User: The target is small ribosomal subunit protein uS15 from Thermomicrobium roseum.

Target sequence: MALYKAQKAAIIEQFRQHENDTGSTEVQVALLTERINILTEHLREHKHDYHSRRGLMKLVGQRRRLLRYLKRTDAQRYQALIQRLGLRG

Starting nanobody: EVQLVESGGGVVQPGGSLRLSCAASGFTLSNHFMYWYRQAAGIERELIASIGSGGSTYYVDSVKGRFTISRDNSENTMYLQMNSLRAEDTGLYYCATYAQLRGAIRDVWGQGTLVTVSS

Here is the predicted structure of the unmutated complex.
Amino acid sequence: MALYKAQKAAIIEQFRQHENDTGSTEVQVALLTERINILTEHLREHKHDYHSRRGLMKLVGQRRRLLRYLKRTDAQRYQALIQRLGLRG
Amino acid sequence: EVQLVESGGGVVQPGGSLRLSCAASGFTLSNHFMYWYRQAAGIERELIASIGSGGSTYYVDSVKGRFTISRDNSENTMYLQMNSLRAEDTGLYYCATYAQLRGAIRDVWGQGTLVTVSS
Repeated sequence: MALYKAQKAAIIEQFRQHENDTGSTEVQVALLTERINILTEHLREHKHDYHSRRGLMKLVGQRRRLLRYLKRTDAQRYQALIQRLGLRG
Repeated sequence: EVQLVESGGGVVQPGGSLRLSCAASGFTLSNHFMYWYRQAAGIERELIASIGSGGSTYYVDSVKGRFTISRDNSENTMYLQMNSLRAEDTGLYYCATYAQLRGAIRDVWGQGTLVTVSS
């Protein structure tokens, strides 16, 4: 099984809103959060890896936009999501 | 180097309990989503439980209510408490995570610890 597919499947199972949910805001933010955490850990030891740093900043921007959207459209779901992921609200 | 080492497997009777440990080195376990998988003979590994970087947990239906995933950040160790064990829980149990290795995100697995539930 492809590495990225297995990682994605595990996150989808954990954060899906319903049985067929593969793309809800919660799933997307959770997938981004795992990738952000992996790259943040990597860059702590490899701080001149500019390719990974650019990638990290792109992911952080993407997550921020989704969270802003969720906060605007459903504040209760937003609060639940940031609590589950350990993000600051 | 990122490494995971499982321990705590053994032979128990149905209805018994075991606690598995997954010791992590080379990274801070609490910053990662962490996973428990199991593999019965002749079957692909299956996800059974996970814990997110924020501490939220997930369990598949077959173990929900019987298994509890947790972690101890001061020990950099994840645990799986398995209660009310059944014969179908027999298998090789792996912990897993994902890390950036050689320019790519790759899965990292322990060697597995064997759990045998038999009367």

Reply: Every structure and outcome here is a computed prediction, unconfirmed by experiment.

User: With each chain numbered sequentially, would the nanobody's Y98->L + Q100->Y variant be preferred over the starting design for engaging the target?

Reply: Yes, it is predicted to bind far better, and it becomes the incumbent. Both swaps lie in CDR3. Y98 rests on target L3 and Q7 and hydrogen-bonds to the Q7 backbone, whereas L98 sits among target Y4, Q7, E34 and I38. Y100 keeps glutamine's contact with target H42 and its hydrogen bond to S52, and also reaches L39. Elsewhere, binder H32, Y37 and I105 gain contacts. Better hydrophobic packing may explain the gain, but neither swap can be credited alone.

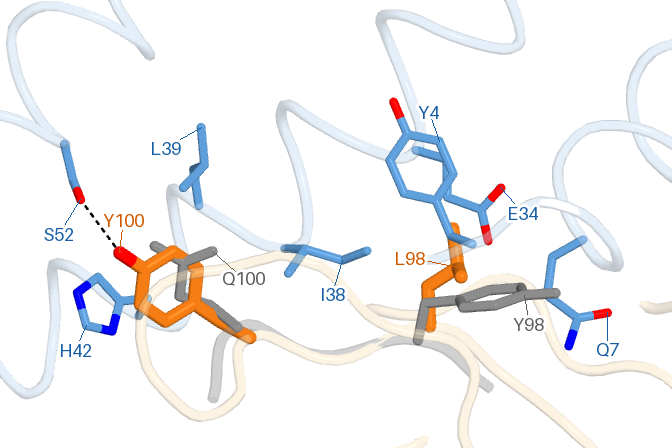
Y98->L + Q100->Y, with old side chains gray, new ones orange, and target Y4, Q7, E34, I38, L39, H42 and S52 blue. Throughout, dashed lines are the polar contacts of just the one model drawn; some don't hold up in repeat predictions, and the text doesn't count them.

User: Is the interaction likely to be reinforced by Y58->R in CDR2?

Reply: No, it is predicted to be badly undermined. Y58 lies against target E13 and Q14 and hydrogen-bonds to E13. Arginine stays beside both and forms a salt bridge with E13, but binder N31 loses its bond to target E41, and binder F33 leaves target L85. The charge pair apparently cannot replace an aromatic ring lying on this helix.

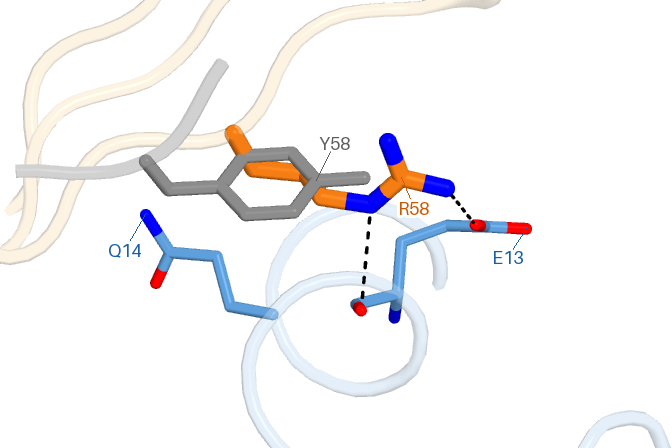
Y58->R beside target E13 and Q14.

User: Should L98->K go into the affinity-maturation round?

Reply: No, it seems to undermine binding in the prediction. Lysine forms a salt bridge with target E34 and a hydrogen bond to Q7, but gives up leucine's contact with target I38. Stripping water from a charged group here may cost more than those bonds return.

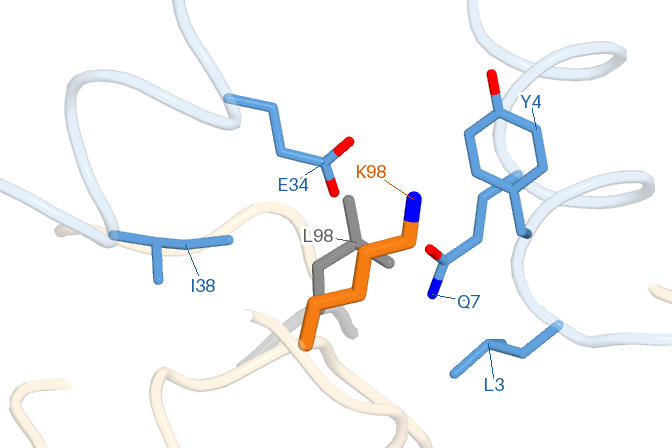
L98->K among target L3, Y4, Q7, E34 and I38.

User: How does L98->A stack up against the incumbent on binding?

Reply: Ahead of it in the prediction, so the incumbent now carries A98 and Y100. Alanine still touches target Y4 and Q7 but no longer reaches E34 or I38, while binder D107 gains contact with target A6. A smaller side chain may let the nanobody settle more comfortably against the start of the target's first helix.

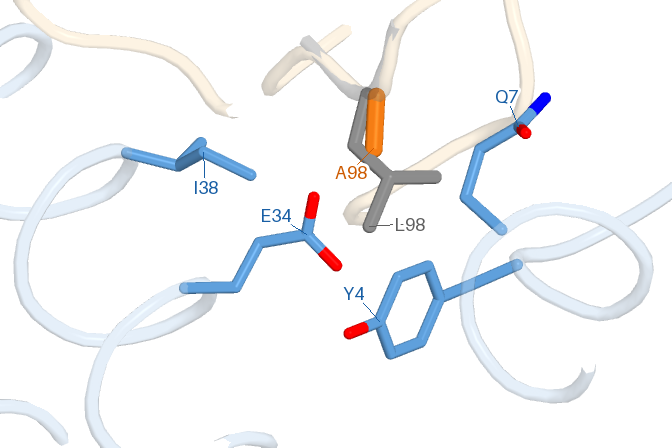
L98->A with target Y4, Q7, E34 and I38.

User: Would the G54->F variant be preferred over the incumbent?

Reply: No, neither is predicted to bind better, so G54 stays. This CDR2 glycine only grazes target L85 and G86. Phenylalanine leans on both, while binder T28 loses a hydrogen bond to target E41. The added contact at the end of a helix may be too peripheral to matter, or may be offset by that loss.

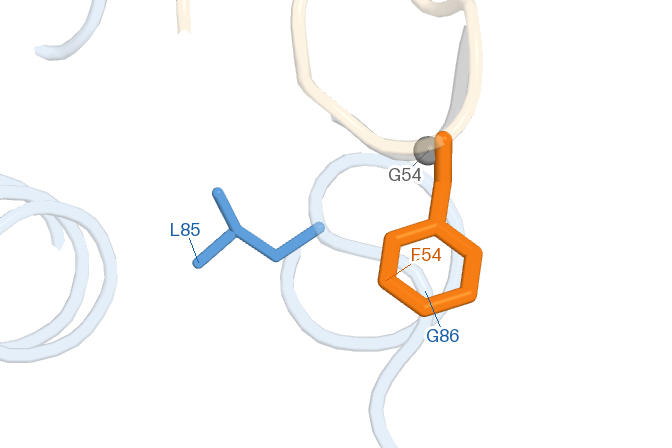
G54->F next to target L85 and G86.

User: Is D107->K in CDR3 likely to reinforce the interaction?

Reply: No, the modelled interaction is much weaker. D107 nestles against target Y4, A6 and Q7 and hydrogen-bonds to the backbone of K5, A6 and Q7. Lysine loses all of this and touches only target L3. Backbone NH groups are exposed where a helix begins, so aspartate probably caps this helix by accepting their hydrogen bonds, which lysine's side chain cannot do.

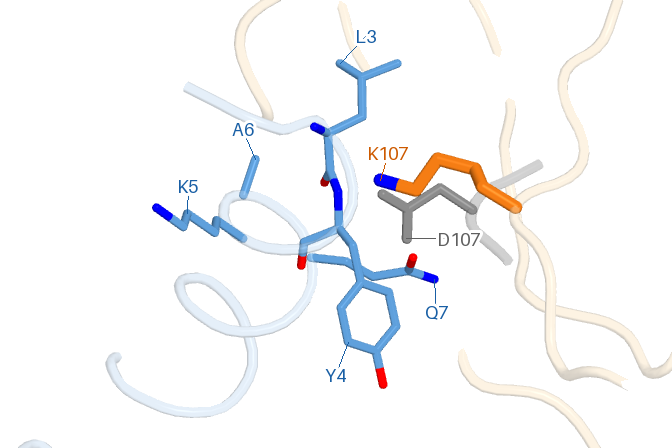
D107->K with target L3, Y4, K5, A6 and Q7.

User: Does Y58->K belong in the maturation round?

Reply: No, it is expected to weaken binding. Lysine keeps tyrosine's contact with target Q14 but loses the hydrogen bond to E13 and brings a positive charge near target R84. Repulsion may contribute, though the missing ring is an explanation that also fits the arginine result.

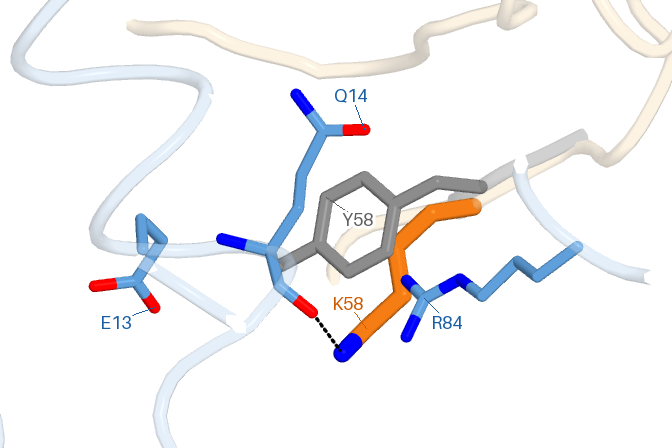
Y58->K near target E13, Q14 and R84.

User: How does Y35->T in CDR1 compare with the incumbent?

Reply: Roughly level on predicted binding, so Y35 stays. Tyrosine touches target Q7 and A10 and hydrogen-bonds to E34. The shorter threonine bonds to target Q7 instead, and binder F33 picks up contacts with target Q7, A10 and Q14 while leaving L85. That rearrangement may make up for the lost ring.

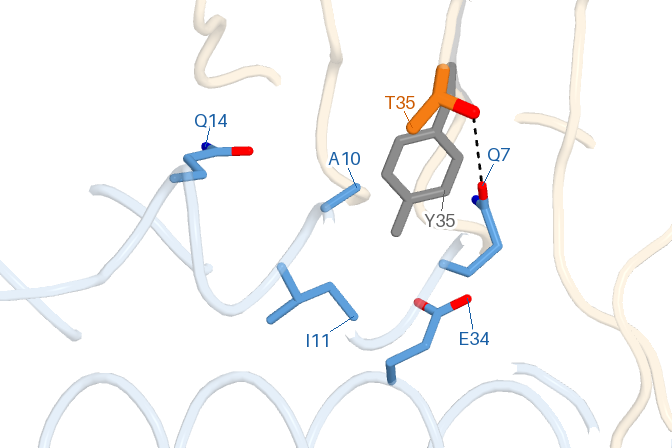
Y35->T with target Q7, A10, I11, Q14 and E34.

User: Would Y58->L + A98->N be preferred for engaging the target?

Reply: No, the incumbent is predicted to bind far better. L58 touches target E13 and Q14 but cannot make tyrosine's hydrogen bond. N98 trades alanine's contact with target Y4 for L3 and bonds to E34. Meanwhile, binder Y37 lets go of target Q7, and binder D107 loses its bond to the target's K5 backbone. Either swap, or both, could be responsible.

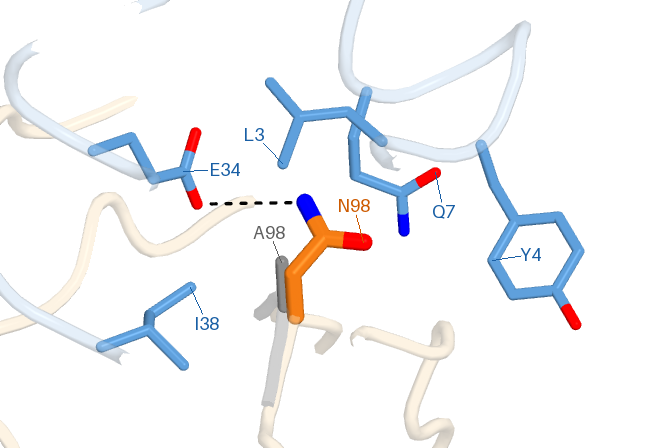
A98->N among target L3, Y4, Q7, E34 and I38.

User: Is the interaction likely to be reinforced by A98->L + Y100->P?

Reply: No, it is predicted to be severely undermined. Leucine regains target E34 and I38, but proline touches only I38, giving up tyrosine's hold on target L39, H42 and S52. Leucine already trails alanine at 98, and the larger drop in this step suggests that proline adds a cost, perhaps by also constraining the loop.

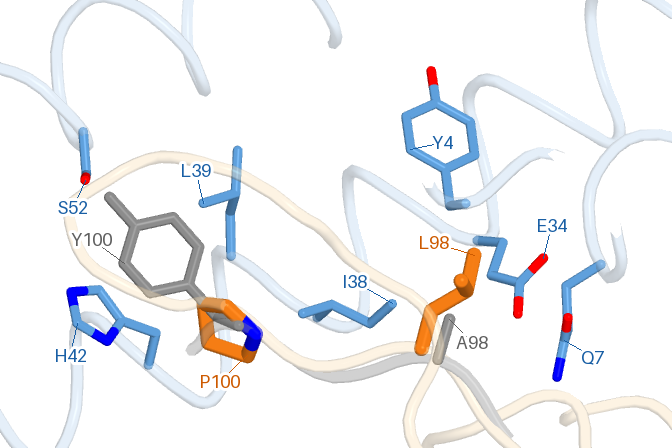
A98->L + Y100->P with target Y4, Q7, E34, I38, L39, H42 and S52.

User: Should T97->Y + A98->M go into the maturation round?

Reply: No, computed binding falls sharply. CDR3 position 97 only brushes target Q7 with either side chain. Methionine reaches target E34 but loses alanine's contact with Y4. Despite new contacts from binder H32 and F33, hydrogen bonds disappear from binder T28 and N31 to target E41, and from binder Y35 to target E34. The combined bulk may displace CDR1.

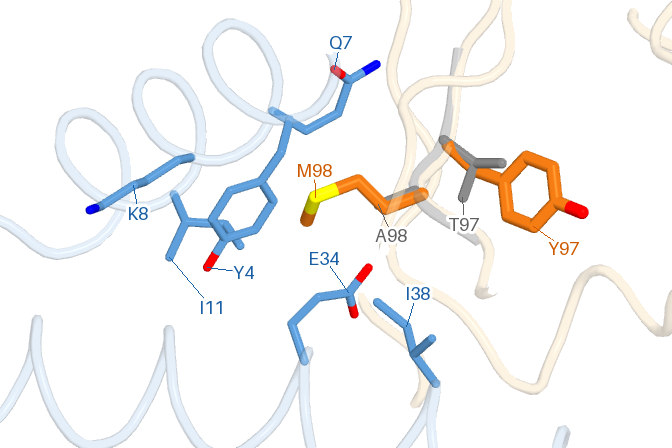
T97->Y + A98->M with target Y4, Q7, K8, I11, E34 and I38.

User: How does Y100->R stack up against the incumbent?

Reply: Far behind it on predicted binding. Arginine remains against target H42 but loses both the contact with L39 and the hydrogen bond to S52. This step isolates position 100, and it suggests that the site suits a rigid ring for packing, tipped with a hydroxyl, much more than a flexible charged chain.

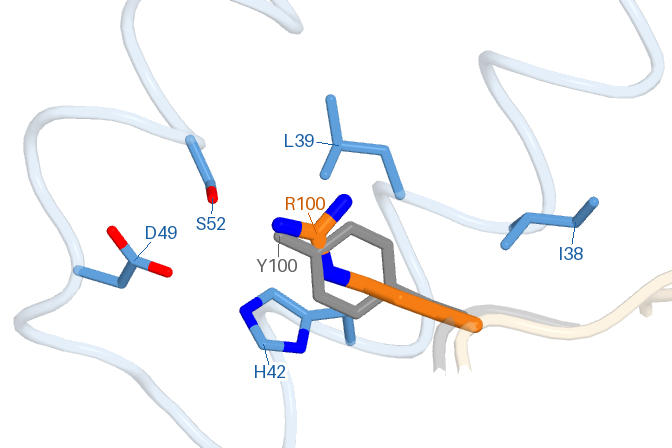
Y100->R near target I38, L39, H42, D49 and S52.

User: Would the R102->K variant be preferred over the incumbent?

Reply: No, neither is expected to bind better, and R102 stays. Neither side chain makes a lasting contact with the target from this CDR3 position, so exchanging one positive residue for another plausibly changes little.

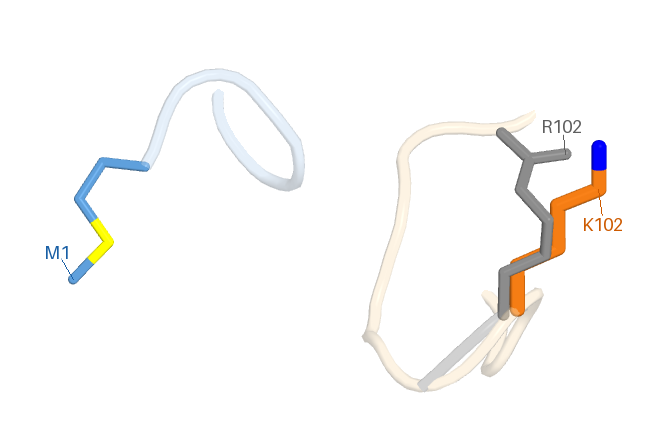
R102->K with target M1.

User: Is S50->N + D107->Q likely to reinforce the interaction?

Reply: No, the prediction has it greatly weakened. In CDR2, N50 preserves serine's hydrogen bond to target Q14. Q107 still touches target Y4 and Q7 but makes none of aspartate's backbone bonds, and binder Y37 loses its hold on target Q7. Loss of the helix cap would fit the lysine result at 107, although this pair does not separate the swaps.

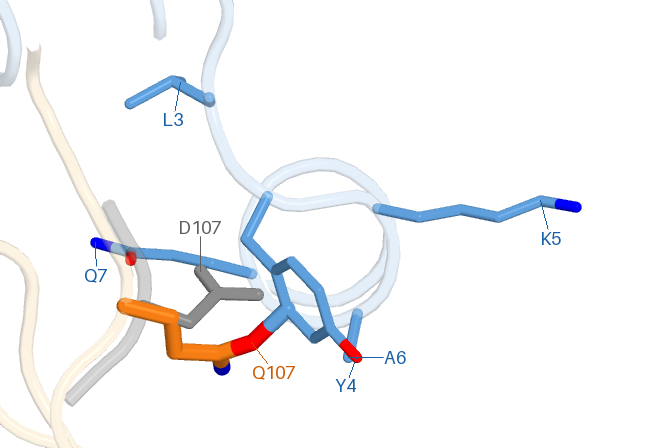
D107->Q beside target L3, Y4, K5, A6 and Q7.

User: Should Y35->R go into the maturation round?

Reply: No, it seems to reduce modelled binding. Arginine gives up tyrosine's bond to target E34 and bonds to Q7 and the A6 backbone, while binder framework residue Y37 loses its bonds to those same partners. Arginine may simply be displacing a neighbor while bringing a charge into the interface.

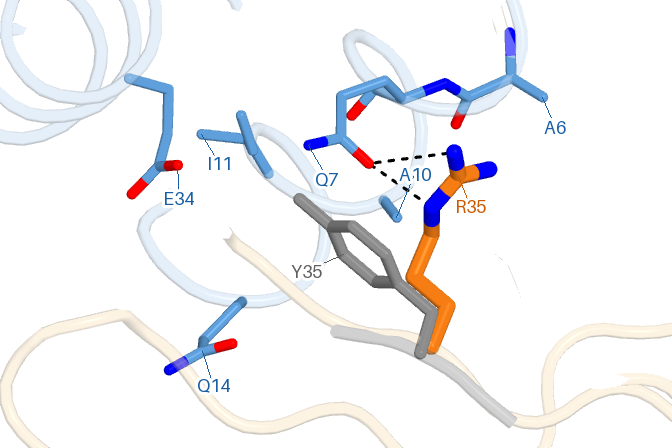
Y35->R among target A6, Q7, A10, I11, Q14 and E34.

User: Where does Y58->P + T97->Y stand against the incumbent?

Reply: Far behind it in the prediction. In the incumbent, Y58 engages target E13 and Q14, and T97 lies just within reach of target Q7. The variant cannot be placed reliably on the target, so no new contacts explain the drop. Proline might distort its strand, or tyrosine might crowd the base of CDR3, but both ideas are conjecture.

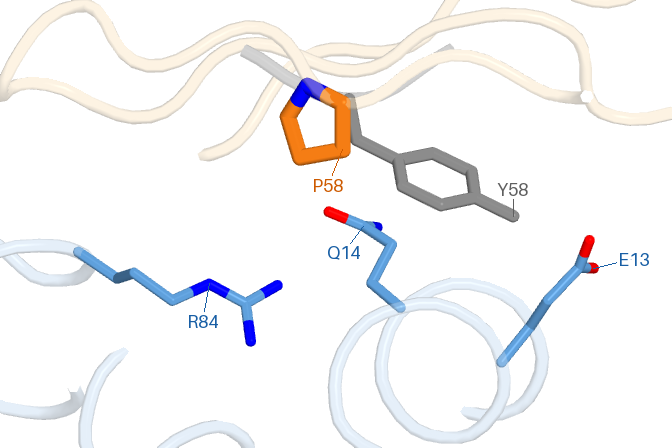
Y58->P, with the variant laid onto the incumbent's pose, beside target E13, Q14 and R84.

User: Would Y35->W + I105->V be preferred for engaging the target?

Reply: No, the incumbent is computed to bind much better. Tryptophan keeps target Q7 and A10, adds I11, and hydrogen-bonds to Q14 instead of E34. In CDR3, valine keeps isoleucine's contacts with target Y4 and I38 but falls short of R35. Binder T28, N31 and Y58 also lose hydrogen bonds. Crowding at 35, thinner packing at 105, or both may be to blame.

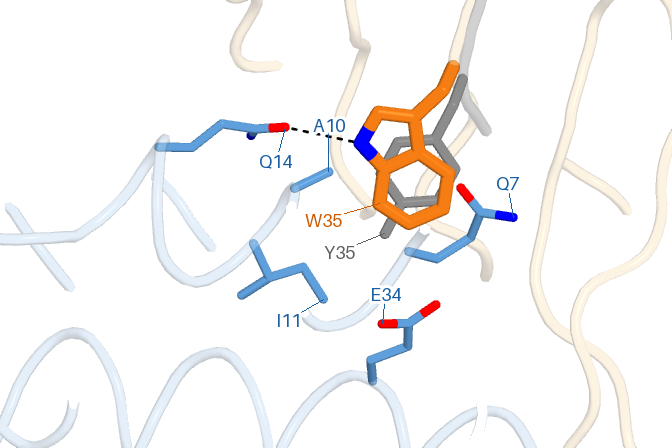
Y35->W with target Q7, A10, I11, Q14 and E34.

User: Which design comes out best overall?

Reply: The one carrying Y98->A + Q100->Y relative to the start. It is predicted to bind far better than the starting nanobody, with a confidently modelled interface.

Its sequence: EVQLVESGGGVVQPGGSLRLSCAASGFTLSNHFMYWYRQAAGIERELIASIGSGGSTYYVDSVKGRFTISRDNSENTMYLQMNSLRAEDTGLYYCATAAYLRGAIRDVWGQGTLVTVSS

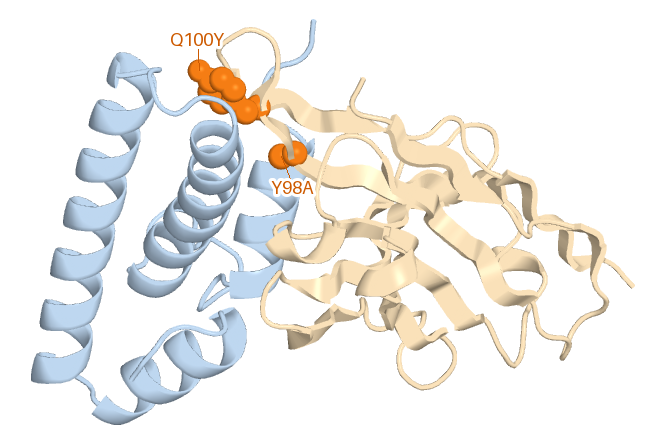
The whole final complex, with the target pale blue, the binder pale orange, and the side chains from Y98->A + Q100->Y as orange spheres.

User: What does this target want from a binder?

Reply: The predictions favor aspartate at binder position 107 to meet the target backbone from K5 to Q7, tyrosine at 100 to span target L39, H42 and S52, and tyrosine at 58 against target E13 and Q14. At 98 they favor a small, nonpolar side chain, with alanine ahead of leucine and leucine ahead of lysine. Position 35 accepts tyrosine or threonine, both uncharged with a hydroxyl, while the swaps at 54 and 102 make little difference.

Around these, binder T28, N31 and H32 hydrogen-bond to target E41, binder Y37 holds target A6 and Q7, and binder F33 and I105 supply hydrophobic packing, though none of these is changed alone.

The predictions argue against positive side chains at 35, 58, 98, 100 and 107, even where a salt bridge forms. Proline at 58 or 100 and extra bulk at 97 also look unfavorable, but only on the evidence of paired swaps. Added contacts alone do not ensure better predicted binding, so judge each swap also by whether its neighbors keep their hydrogen bonds.